# Substitutions in a nanobody against thioredoxin

The face of thioredoxin around its redox-active cysteines poses a mixed chemical problem: an exposed tryptophan and other nonpolar groups lie among charged side chains and open stretches of backbone. A binder has to cover the nonpolar surface while accommodating the polar atoms beside it. The target here was a thioredoxin from the Terrabacteria group, and the binder was a nanobody (VHH).

Target sequence: MEKEISSYEEFKEEIKEGTVLVDFYAIWCGPCQMLSPIIEEIANEHPEIKVLRVNTDKVQEAAAAYNIYSIPTLLYFKDGNLVDQSVGYRPKNSILAFLKIK

Starting nanobody: EVQLVESGGGLVQAGGSLRLSCAASGRTSSIDVMGWFRQAPGKERTFVARIRWSSGSTYYADSVKGRFTISRDNAKNTVYLQMNSLKPEDTAIYYCAALAFISPTASREYWGQGTQVTVSS

Folding the sequences together gives this model.
């Protein structure tokens, strides 16, 4: 299930444990709009993955903390550690590979 | 690089009108969408309106629908925000913003310096 992050403090708490996928986006961003339904599908199909959505226009501090200059950007965390980062839209199978899911 | 310069802000009485302009320069051929955000004192920055460069398609926040109109001038690489029927709650710093493609699948945000709009009762 996807979770919309409302503050940087909430963001820091949510990434501490487990397998976490973060989608940095903006509402008016075309490529982000294309990615959003794919992220929703992954969240529904893989309940073991915590999926967070961060609106860069609202939660600016989180975007700044991870130098998010381009959108959409995906961050992959495992047990509080940033494992990998991906900039731009990519199809579902590519995202699953990014998360190391077979 | 994209640079954005806002103008047209000021003090206006409630019920009045004001027109904001935002001129884009630099790598303007890569612009996907331009728009306006606003930030009232002590509040978070909120979306106002945007216009898609390729199609001219517009979209507005509910709070400004029917009162504000976003438009563009292709020759001048400029977007406008016509603000009618202004209310004291429209008082804010208005920021011009643009998303420009850095690749077919990703965009980068650019922001202007902001222009103050004050609506007196």
């Amino acid at each position: 299930m996807e979770k919309e992050i409302s503050s940087y403090e909430e963001f820091k708490e949510e990434i501490k444990e487990g397998t976490v996928l973060v989608d940095f986006y903006a509402i008016w961003c075309g490529p982000c709009q294309m990615l959003s339904p794919i992220i929703e599908e992954i969240a529904n199909e893989h309940p073991e993955i915590k999926v967070l959505r961060v609106n860069t226009d609202k939660v600016q501090e989180a975007a700044a903390a991870y130098n998010i200059y381009s959108i959409p950007t995906l961050l992959y965390f495992k047990d509080g550690n940033l494992v990998d980062q991906s900039v731009g839209y990519r199809p579902k199978n590519s995202i699953l590979a990014f998360l190391k899911i077979k | 690089e994209v640079q954005l310069v806002e103008s047209g802000g000021g003090l206006v009485q409630a019920g009045g009108s004001l027109r904001l302009s935002c001129a884009a320069s630099g790598r303007t051929s890569s612009i996907d969408v331009m728009g306006w955000f606003r930030q009232a004192p002590g509040k978070e920055r909120t979306f106002v309106a945007r216009i898609r460069w390729s199609s001219g398609s517009t979209y507005y926040a509910d709070s400004v629908k029917g009162r504000f109109t976003i438009s563009r001038d292709n020759a001048k690489n400029t977007v406008y925000l016509q603000m009618n029927s202004l209310k004291p709650e429209d008082t804010a710093i208005y920021y011009c913003a643009a998303l420009a493609f850095i690749s077919p699948t990703a965009s980068r945000e650019y922001w202007g310096q902001g222009t103050q709009v004050t609506v007196s009762s």

All structures and binding effects were computed rather than measured, and may be mistaken. Residues are numbered sequentially along each chain, without an antibody numbering scheme.

At the start, binder residues V33, F37, R50, A97 and L99 surrounded target W28, while CDR3 reached across to target P31, I71 and Y89. Each trial was made on the template, meaning the best design up to that point.

## Trial 1: E109K

Binder E109, in CDR3, hydrogen-bonded to target W28 and lay close to the like charge of target D57. Changing it to lysine was predicted to raise binding. K109 rested against W28, hydrogen-bonded to target T56 and formed a salt bridge with D57. Turning repulsion into attraction probably explained the gain, and this design became the template.

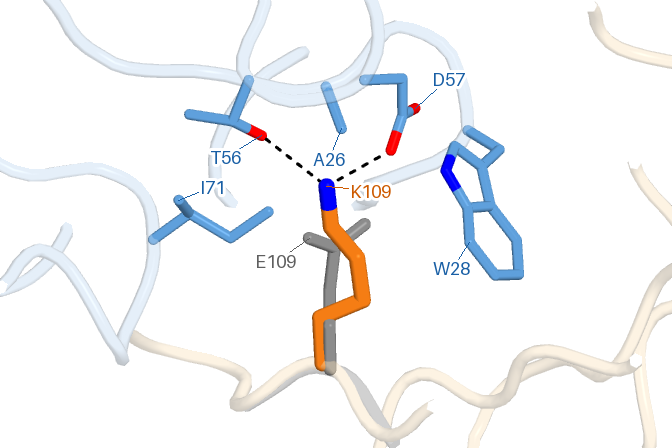
E109K beside target W28, T56 and D57, with the old side chain gray, the new one orange and target residues blue. Throughout, dashed lines are the polar contacts of just the one model drawn; the discussion ignores those that don't recur across predictions.

## Trial 2: S107E

Binder S107, in CDR3, made a backbone-to-backbone hydrogen bond with target I71. With S107E, the binder was predicted to rank above the template, and the substitution was carried forward. Glutamate kept that bond, lay against target C29 and P31, and hydrogen-bonded to the backbone of G30. That residue begins a helix, where free amide groups often suit a carboxylate. Binder R52 also gained a hydrogen bond to the target W28 backbone, although the L99 contact with target I71 and the K109 bond to target T56 lapsed.

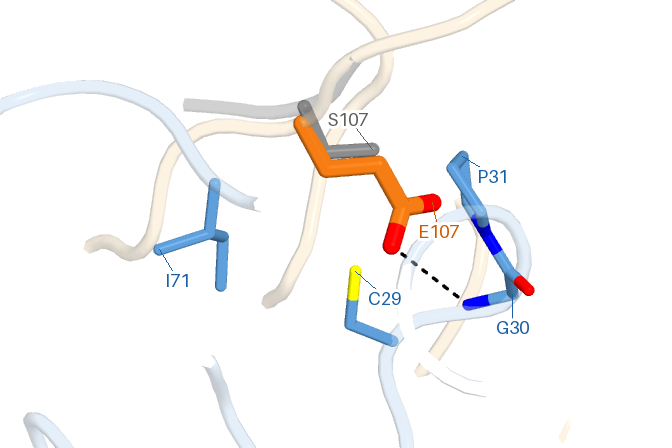
S107E with target C29, G30, P31 and I71.

## Trial 3: M34K

Binder M34, in CDR1, had no lasting contact with the target. Per the model, M34K probably impaired recognition severely. The lysine only grazed target W28, but the nanobody settled differently, gaining contacts with target I27 and Q33. It lost the R52 bond to W28, along with the F37 and T105 contacts with target D57 and G88. Position 34 usually faces the nanobody core, so a charge there may have disturbed the loops.

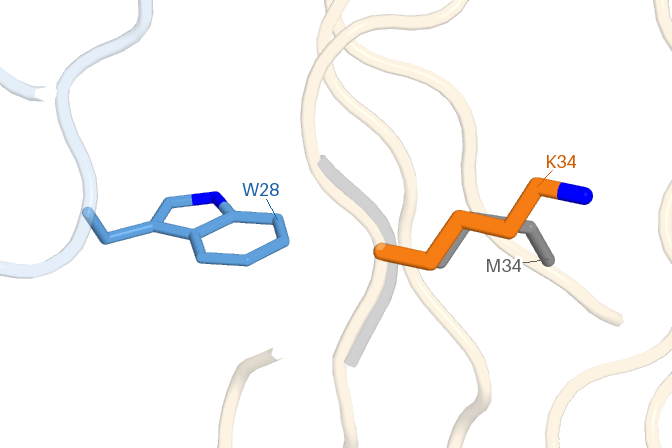
M34K near target W28, with the old binder laid onto the new pose.

## Trial 4: W53V

Binder W53, in CDR2, did not engage the target. Replacing it with valine left predicted binding about where it was. Valine made no contact either, suggesting that the large ring contributed little here. The template kept W53.

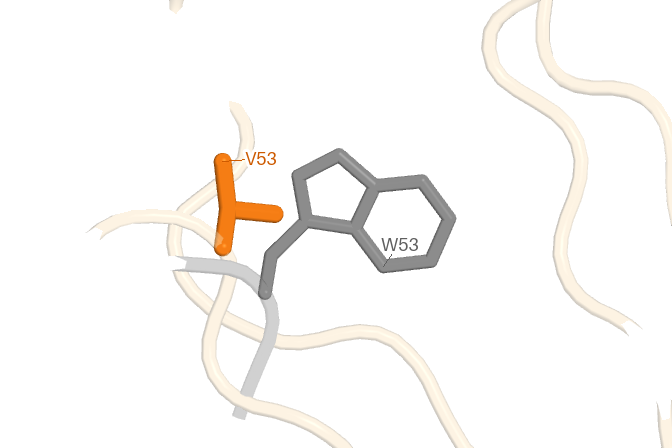
W53V, with no target residue close enough to be drawn.

## Trial 5: E107I

Binder E107 touched target C29 and P31 and hydrogen-bonded to the backbones of G30 and I71. With E107I, the modelled binder ranked far below the template. Isoleucine kept the I71 bond and added nonpolar contact with that residue, but could not bond to G30. The binder's R52 also let go of target W28. Extra hydrophobic contact apparently did not make up for the carboxylate.

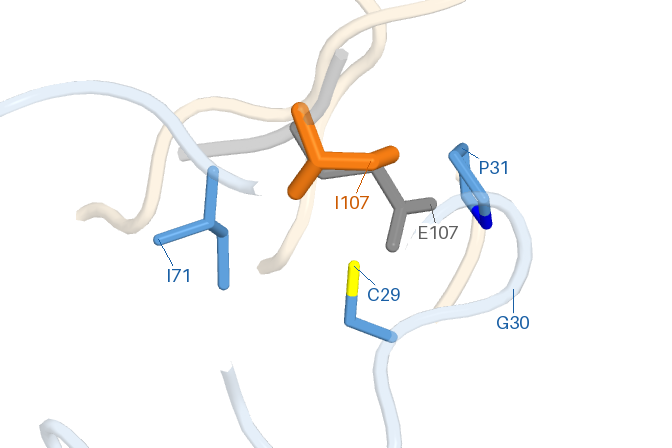
E107I with target C29, G30, P31 and I71.

## Trial 6: T105I

Binder T105, in CDR3, lay against target G88 and Y89 and shared a backbone hydrogen bond with Y89. In the model, T105I probably weakened recognition. Isoleucine preserved all of this, and binder K109 regained its bond to target T56, so the contacts did not explain the decline.

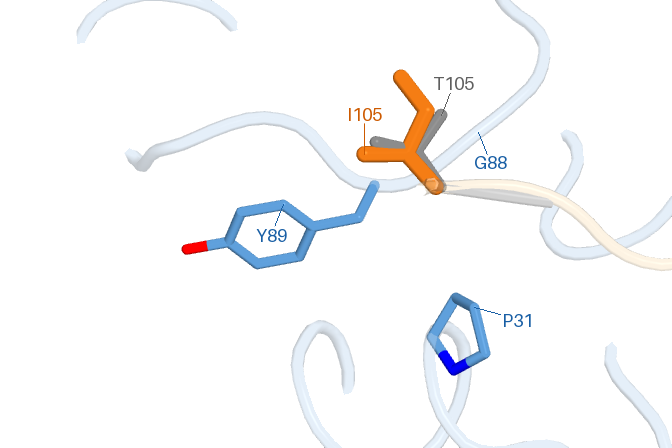
T105I with target P31, G88 and Y89.

## Trial 7: F101S

Binder F101, in CDR3, rested on target P31. Putting serine there lowered predicted binding. S101 no longer reached the target, and binder E107 lost its bond to target G30. An aromatic ring is a good partner for proline, and it may also have helped hold the neighboring glutamate in place.

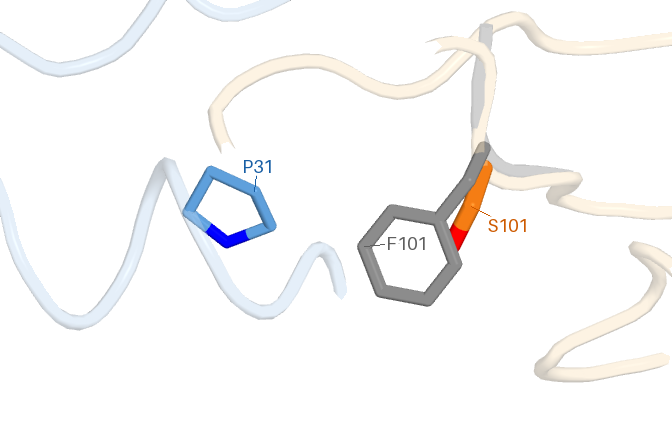
F101S beside target P31.

## Trial 8: R50I

Binder R50, in CDR2, flanked target W28. With R50I, the binder was expected to rank far below the template. Isoleucine touched W28 and target Q33, but the nanobody moved much as in trial 3, and R52 traded its W28 bond for one to Q33. Arginine's long, flat-ended side chain may have set an orientation against the indole ring that a short, branched one could not.

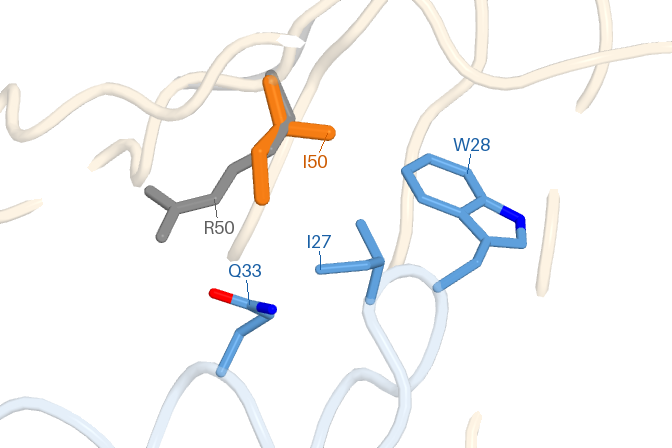
R50I with target I27, W28 and Q33, the old binder laid onto the new pose.

## Trial 9: R52K/Y59L/E107G

In CDR2, binder R52 bonded to the target W28 backbone and Y59 touched that same residue, while E107 in CDR3 contacted target C29, G30, P31 and I71. Per the model, R52K/Y59L/E107G probably impaired recognition. K52 and L59 fell out of contact, G107 kept only the backbone bond to I71, and binder F101 left P31. New contacts with target I27, T56 and I71 evidently did not compensate, but no single substitution could be blamed.

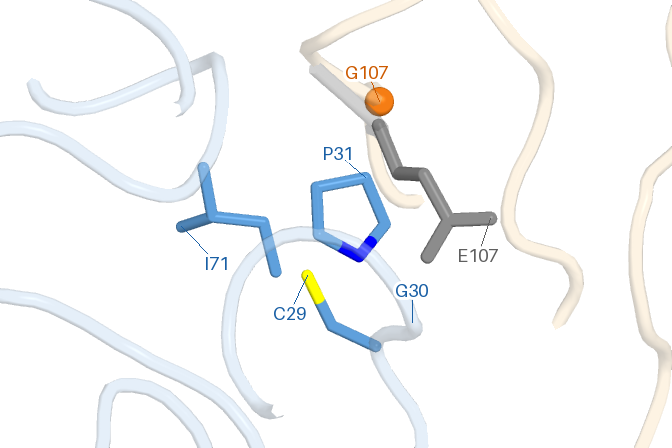
E107G with target C29, G30, P31 and I71.

## Trial 10: A106W

Binder A106, in CDR3, sat at the edge of contact with target P31, I71, P72, V87 and G88. Introducing tryptophan reduced computed binding. W106 made firmer contact with target S70, V87 and G88, yet the larger ring may have fitted poorly in a spot so closely surrounded by the target.

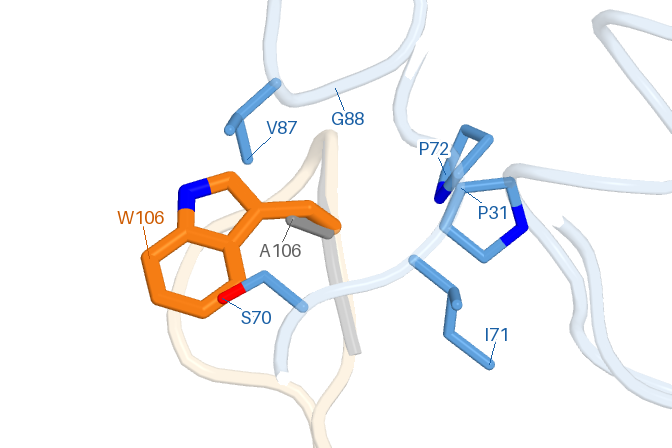
A106W among target P31, S70, I71, P72, V87 and G88.

## Trial 11: D32V

Binder D32, in CDR1, only brushed target W28 and G30. With D32V, the predicted rank fell far below the template's. Valine lay against G30 and the target's own M34, and the nanobody shifted toward target I27 and Q33, giving up the same contacts as in trial 3. A new nonpolar group at the rim may have encouraged this alternative placement.

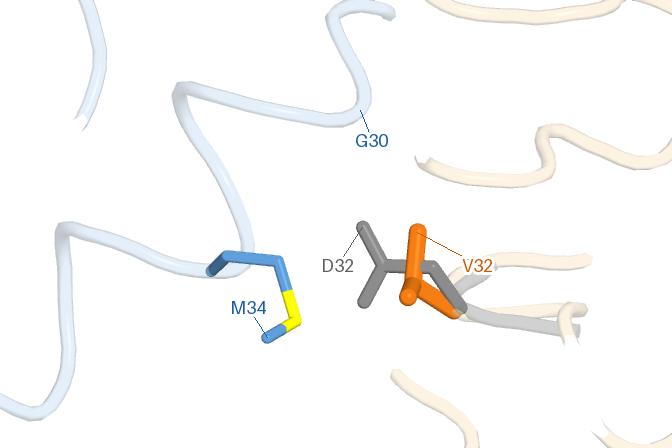
D32V with target G30 and M34, the old binder laid onto the new pose.

## Trial 12: L99V

Binder L99, in CDR3, lay against target W28 and C29. According to the model, L99V probably weakened recognition. Valine touched both, and binder I102 picked up target S70, but F37 lost target D57 and R52 lost its W28 bond. The shorter side chain may have altered how the tryptophan sat among its neighbors.

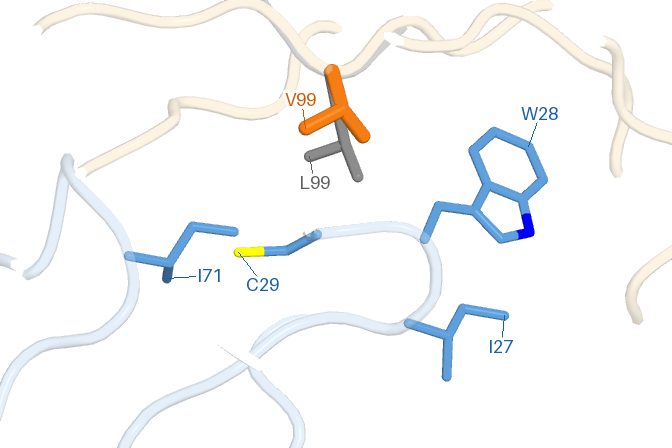
L99V with target I27, W28, C29 and I71.

## Trial 13: V33T/E107M/K109A

Binder V33, in CDR1, lightly touched target W28, E107 bonded to the backbones of target G30 and I71, and K109 paired with target D57. Making V33T/E107M/K109A sharply lowered predicted binding. T33 met W28 more closely and M107 still touched target C29 and P31, but the G30 bond, the salt bridge and the R52 bond to W28 all disappeared. Losing these polar interactions was a plausible cause, though the substitutions were not separated.

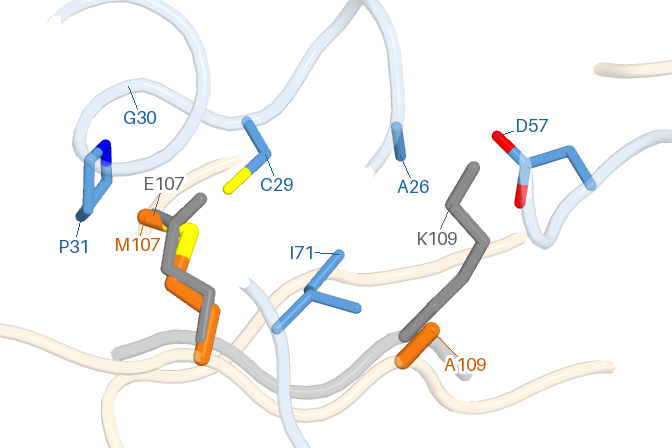
E107M and K109A with target C29, G30, P31, D57 and I71.

## Trial 14: D32S/T105S/E107D

Binder D32 lay at the margin of target W28 and G30, T105 met target G88 and Y89, and E107 spanned target C29 to P31 and I71. With D32S/T105S/E107D, the modelled binder ranked far below the template. S32 made no contact, S105 kept threonine's contacts, and D107 kept the charge but missed the G30 bond. Binder R52 and F101 also disengaged. Aspartate may have been too short, although its effect was not isolated.

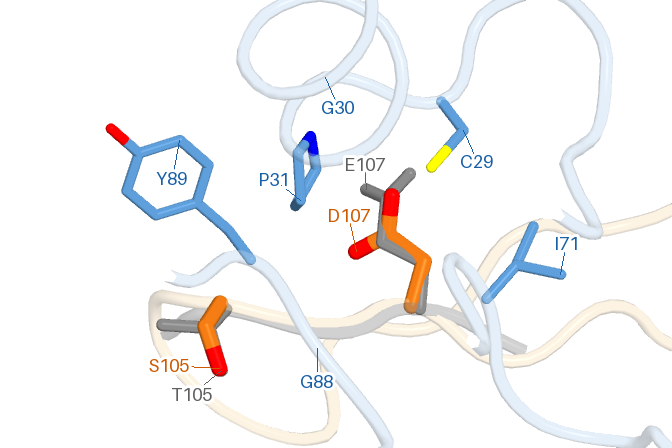
E107D and T105S with target G30, P31, I71, G88 and Y89.

## Trial 15: P104S

Binder P104, in CDR3, made only glancing contact with target P31. Per the model, P104S probably impaired recognition. Serine did not touch the target, and the other contacts held. Proline restricts the backbone, so its value may have lain in shaping the loop.

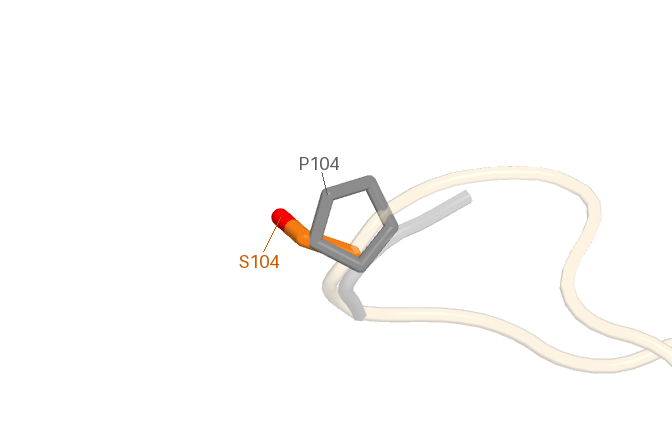
P104S, with no target residue near enough to be drawn.

## Trial 16: E107R

Binder E107 held its carboxylate against target G30, between contacts with C29 and P31. Switching to arginine caused a large drop in predicted binding. The complex could not be placed reliably, so no new contacts could be assigned. A long cation would be expected to suit the positive end of a helix poorly.

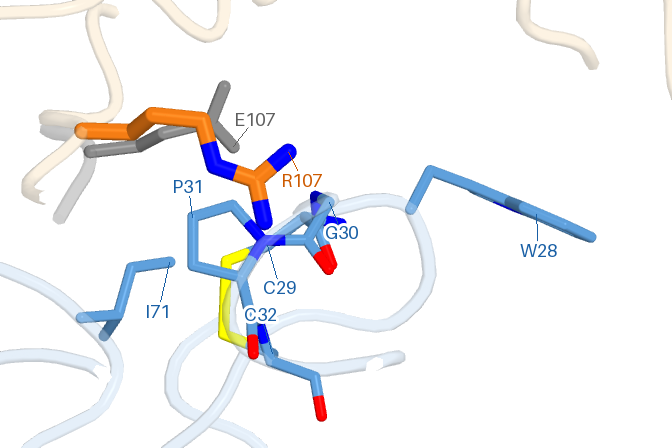
E107R near target C29, G30, P31 and I71, the variant laid onto the earlier design's pose.

## Trial 17: M34K/W53V/S54G

Binder M34 in CDR1, and W53 and S54 in CDR2, all lacked persistent target contact. With M34K/W53V/S54G, the binder was predicted to rank above the template, and it became the new one. K34 only skimmed target W28, while V53 and G54 stayed clear. Binder K109 regained its bond to target T56, and E107 lost its bond to target G30, so that bond was not indispensable.

The contacts did not account for the gain. Alone, M34K had been strongly unfavorable and W53V neutral. A more flexible CDR2 may have accommodated the lysine, but S54G was never tried by itself.

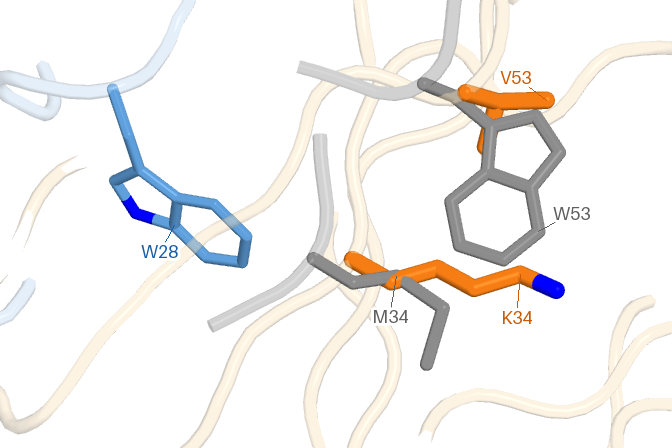
M34K and W53V, with target W28.

## Trial 18: K34I/R52L/E107V

In this template, binder K34 grazed target W28, R52 bonded to the W28 backbone, and E107 touched target P31 and bonded to I71. In the model, K34I/R52L/E107V probably damaged recognition badly. No dependable arrangement of the complex emerged. Three charged side chains had become nonpolar at once, and their separate effects could not be resolved.

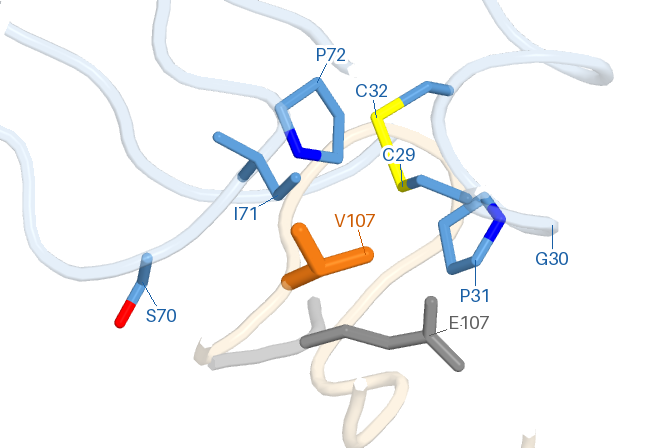
E107V near target G30, P31 and I71, the variant laid onto the earlier design's pose.

## Trial 19: R52T

Binder R52 reached from CDR2 to the backbone of target W28. Replacing it with threonine greatly reduced predicted binding, and the nanobody's position became uncertain. Threonine was probably too short to supply the hydrogen bond. Lysine had also failed to make it in trial 9, amid other substitutions, which suggested a role for the guanidinium group as well as length.

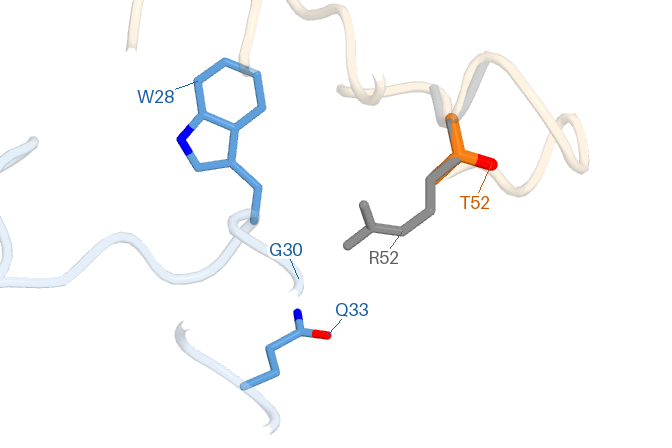
R52T near target W28, G30 and Q33, the variant laid onto the earlier design's pose.

## The final design and what this target wants

The best design came from trial 17 and carried M34K/W53V/S54G/S107E/E109K. It was predicted to bind far better than the starting nanobody, with a confidently modelled interface.

Final nanobody: EVQLVESGGGLVQAGGSLRLSCAASGRTSSIDVKGWFRQAPGKERTFVARIRVGSGSTYYADSVKGRFTISRDNAKNTVYLQMNSLKPEDTAIYYCAALAFISPTAERKYWGQGTQVTVSS

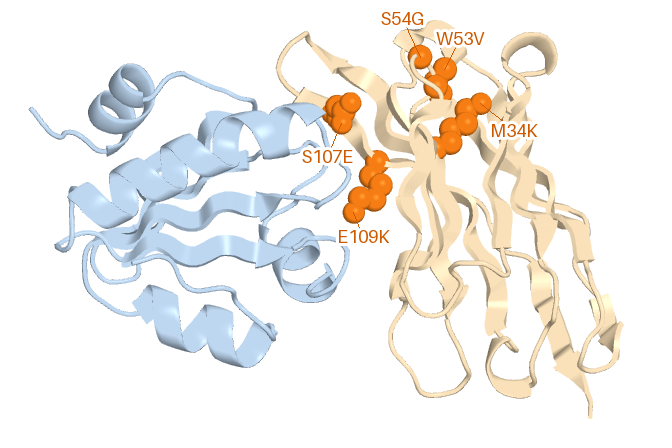
The whole final complex, with the target pale blue, the binder pale orange and side chains that differ from the start as orange spheres.

The predictions favored enclosing target W28 with binder V33, F37, R50, A97, L99 and K109, with arginine at 50 and leucine at 99 preferred over shorter, branched residues. They also favored two further uses of positive side chains: arginine at binder position 52 to reach the W28 backbone, and lysine at 109 to meet target T56 and D57.

Along CDR3, the preferred arrangement had an aromatic residue at 101 over target P31, proline at 104, a small residue at 106, and backbone hydrogen bonds from T105 to target Y89 and from E107 to target I71. Glutamate fared best at 107, beside the start of the target helix, even though its G30 bond did not persist.

The predictions argued against an acid facing target D57, isoleucine or arginine at binder position 107, and added hydrophobic bulk at 32, 105 or 106. Substitutions that moved the nanobody toward target Q33 were consistently unfavorable, and lysine at binder position 34 was favored only together with V53 and G54.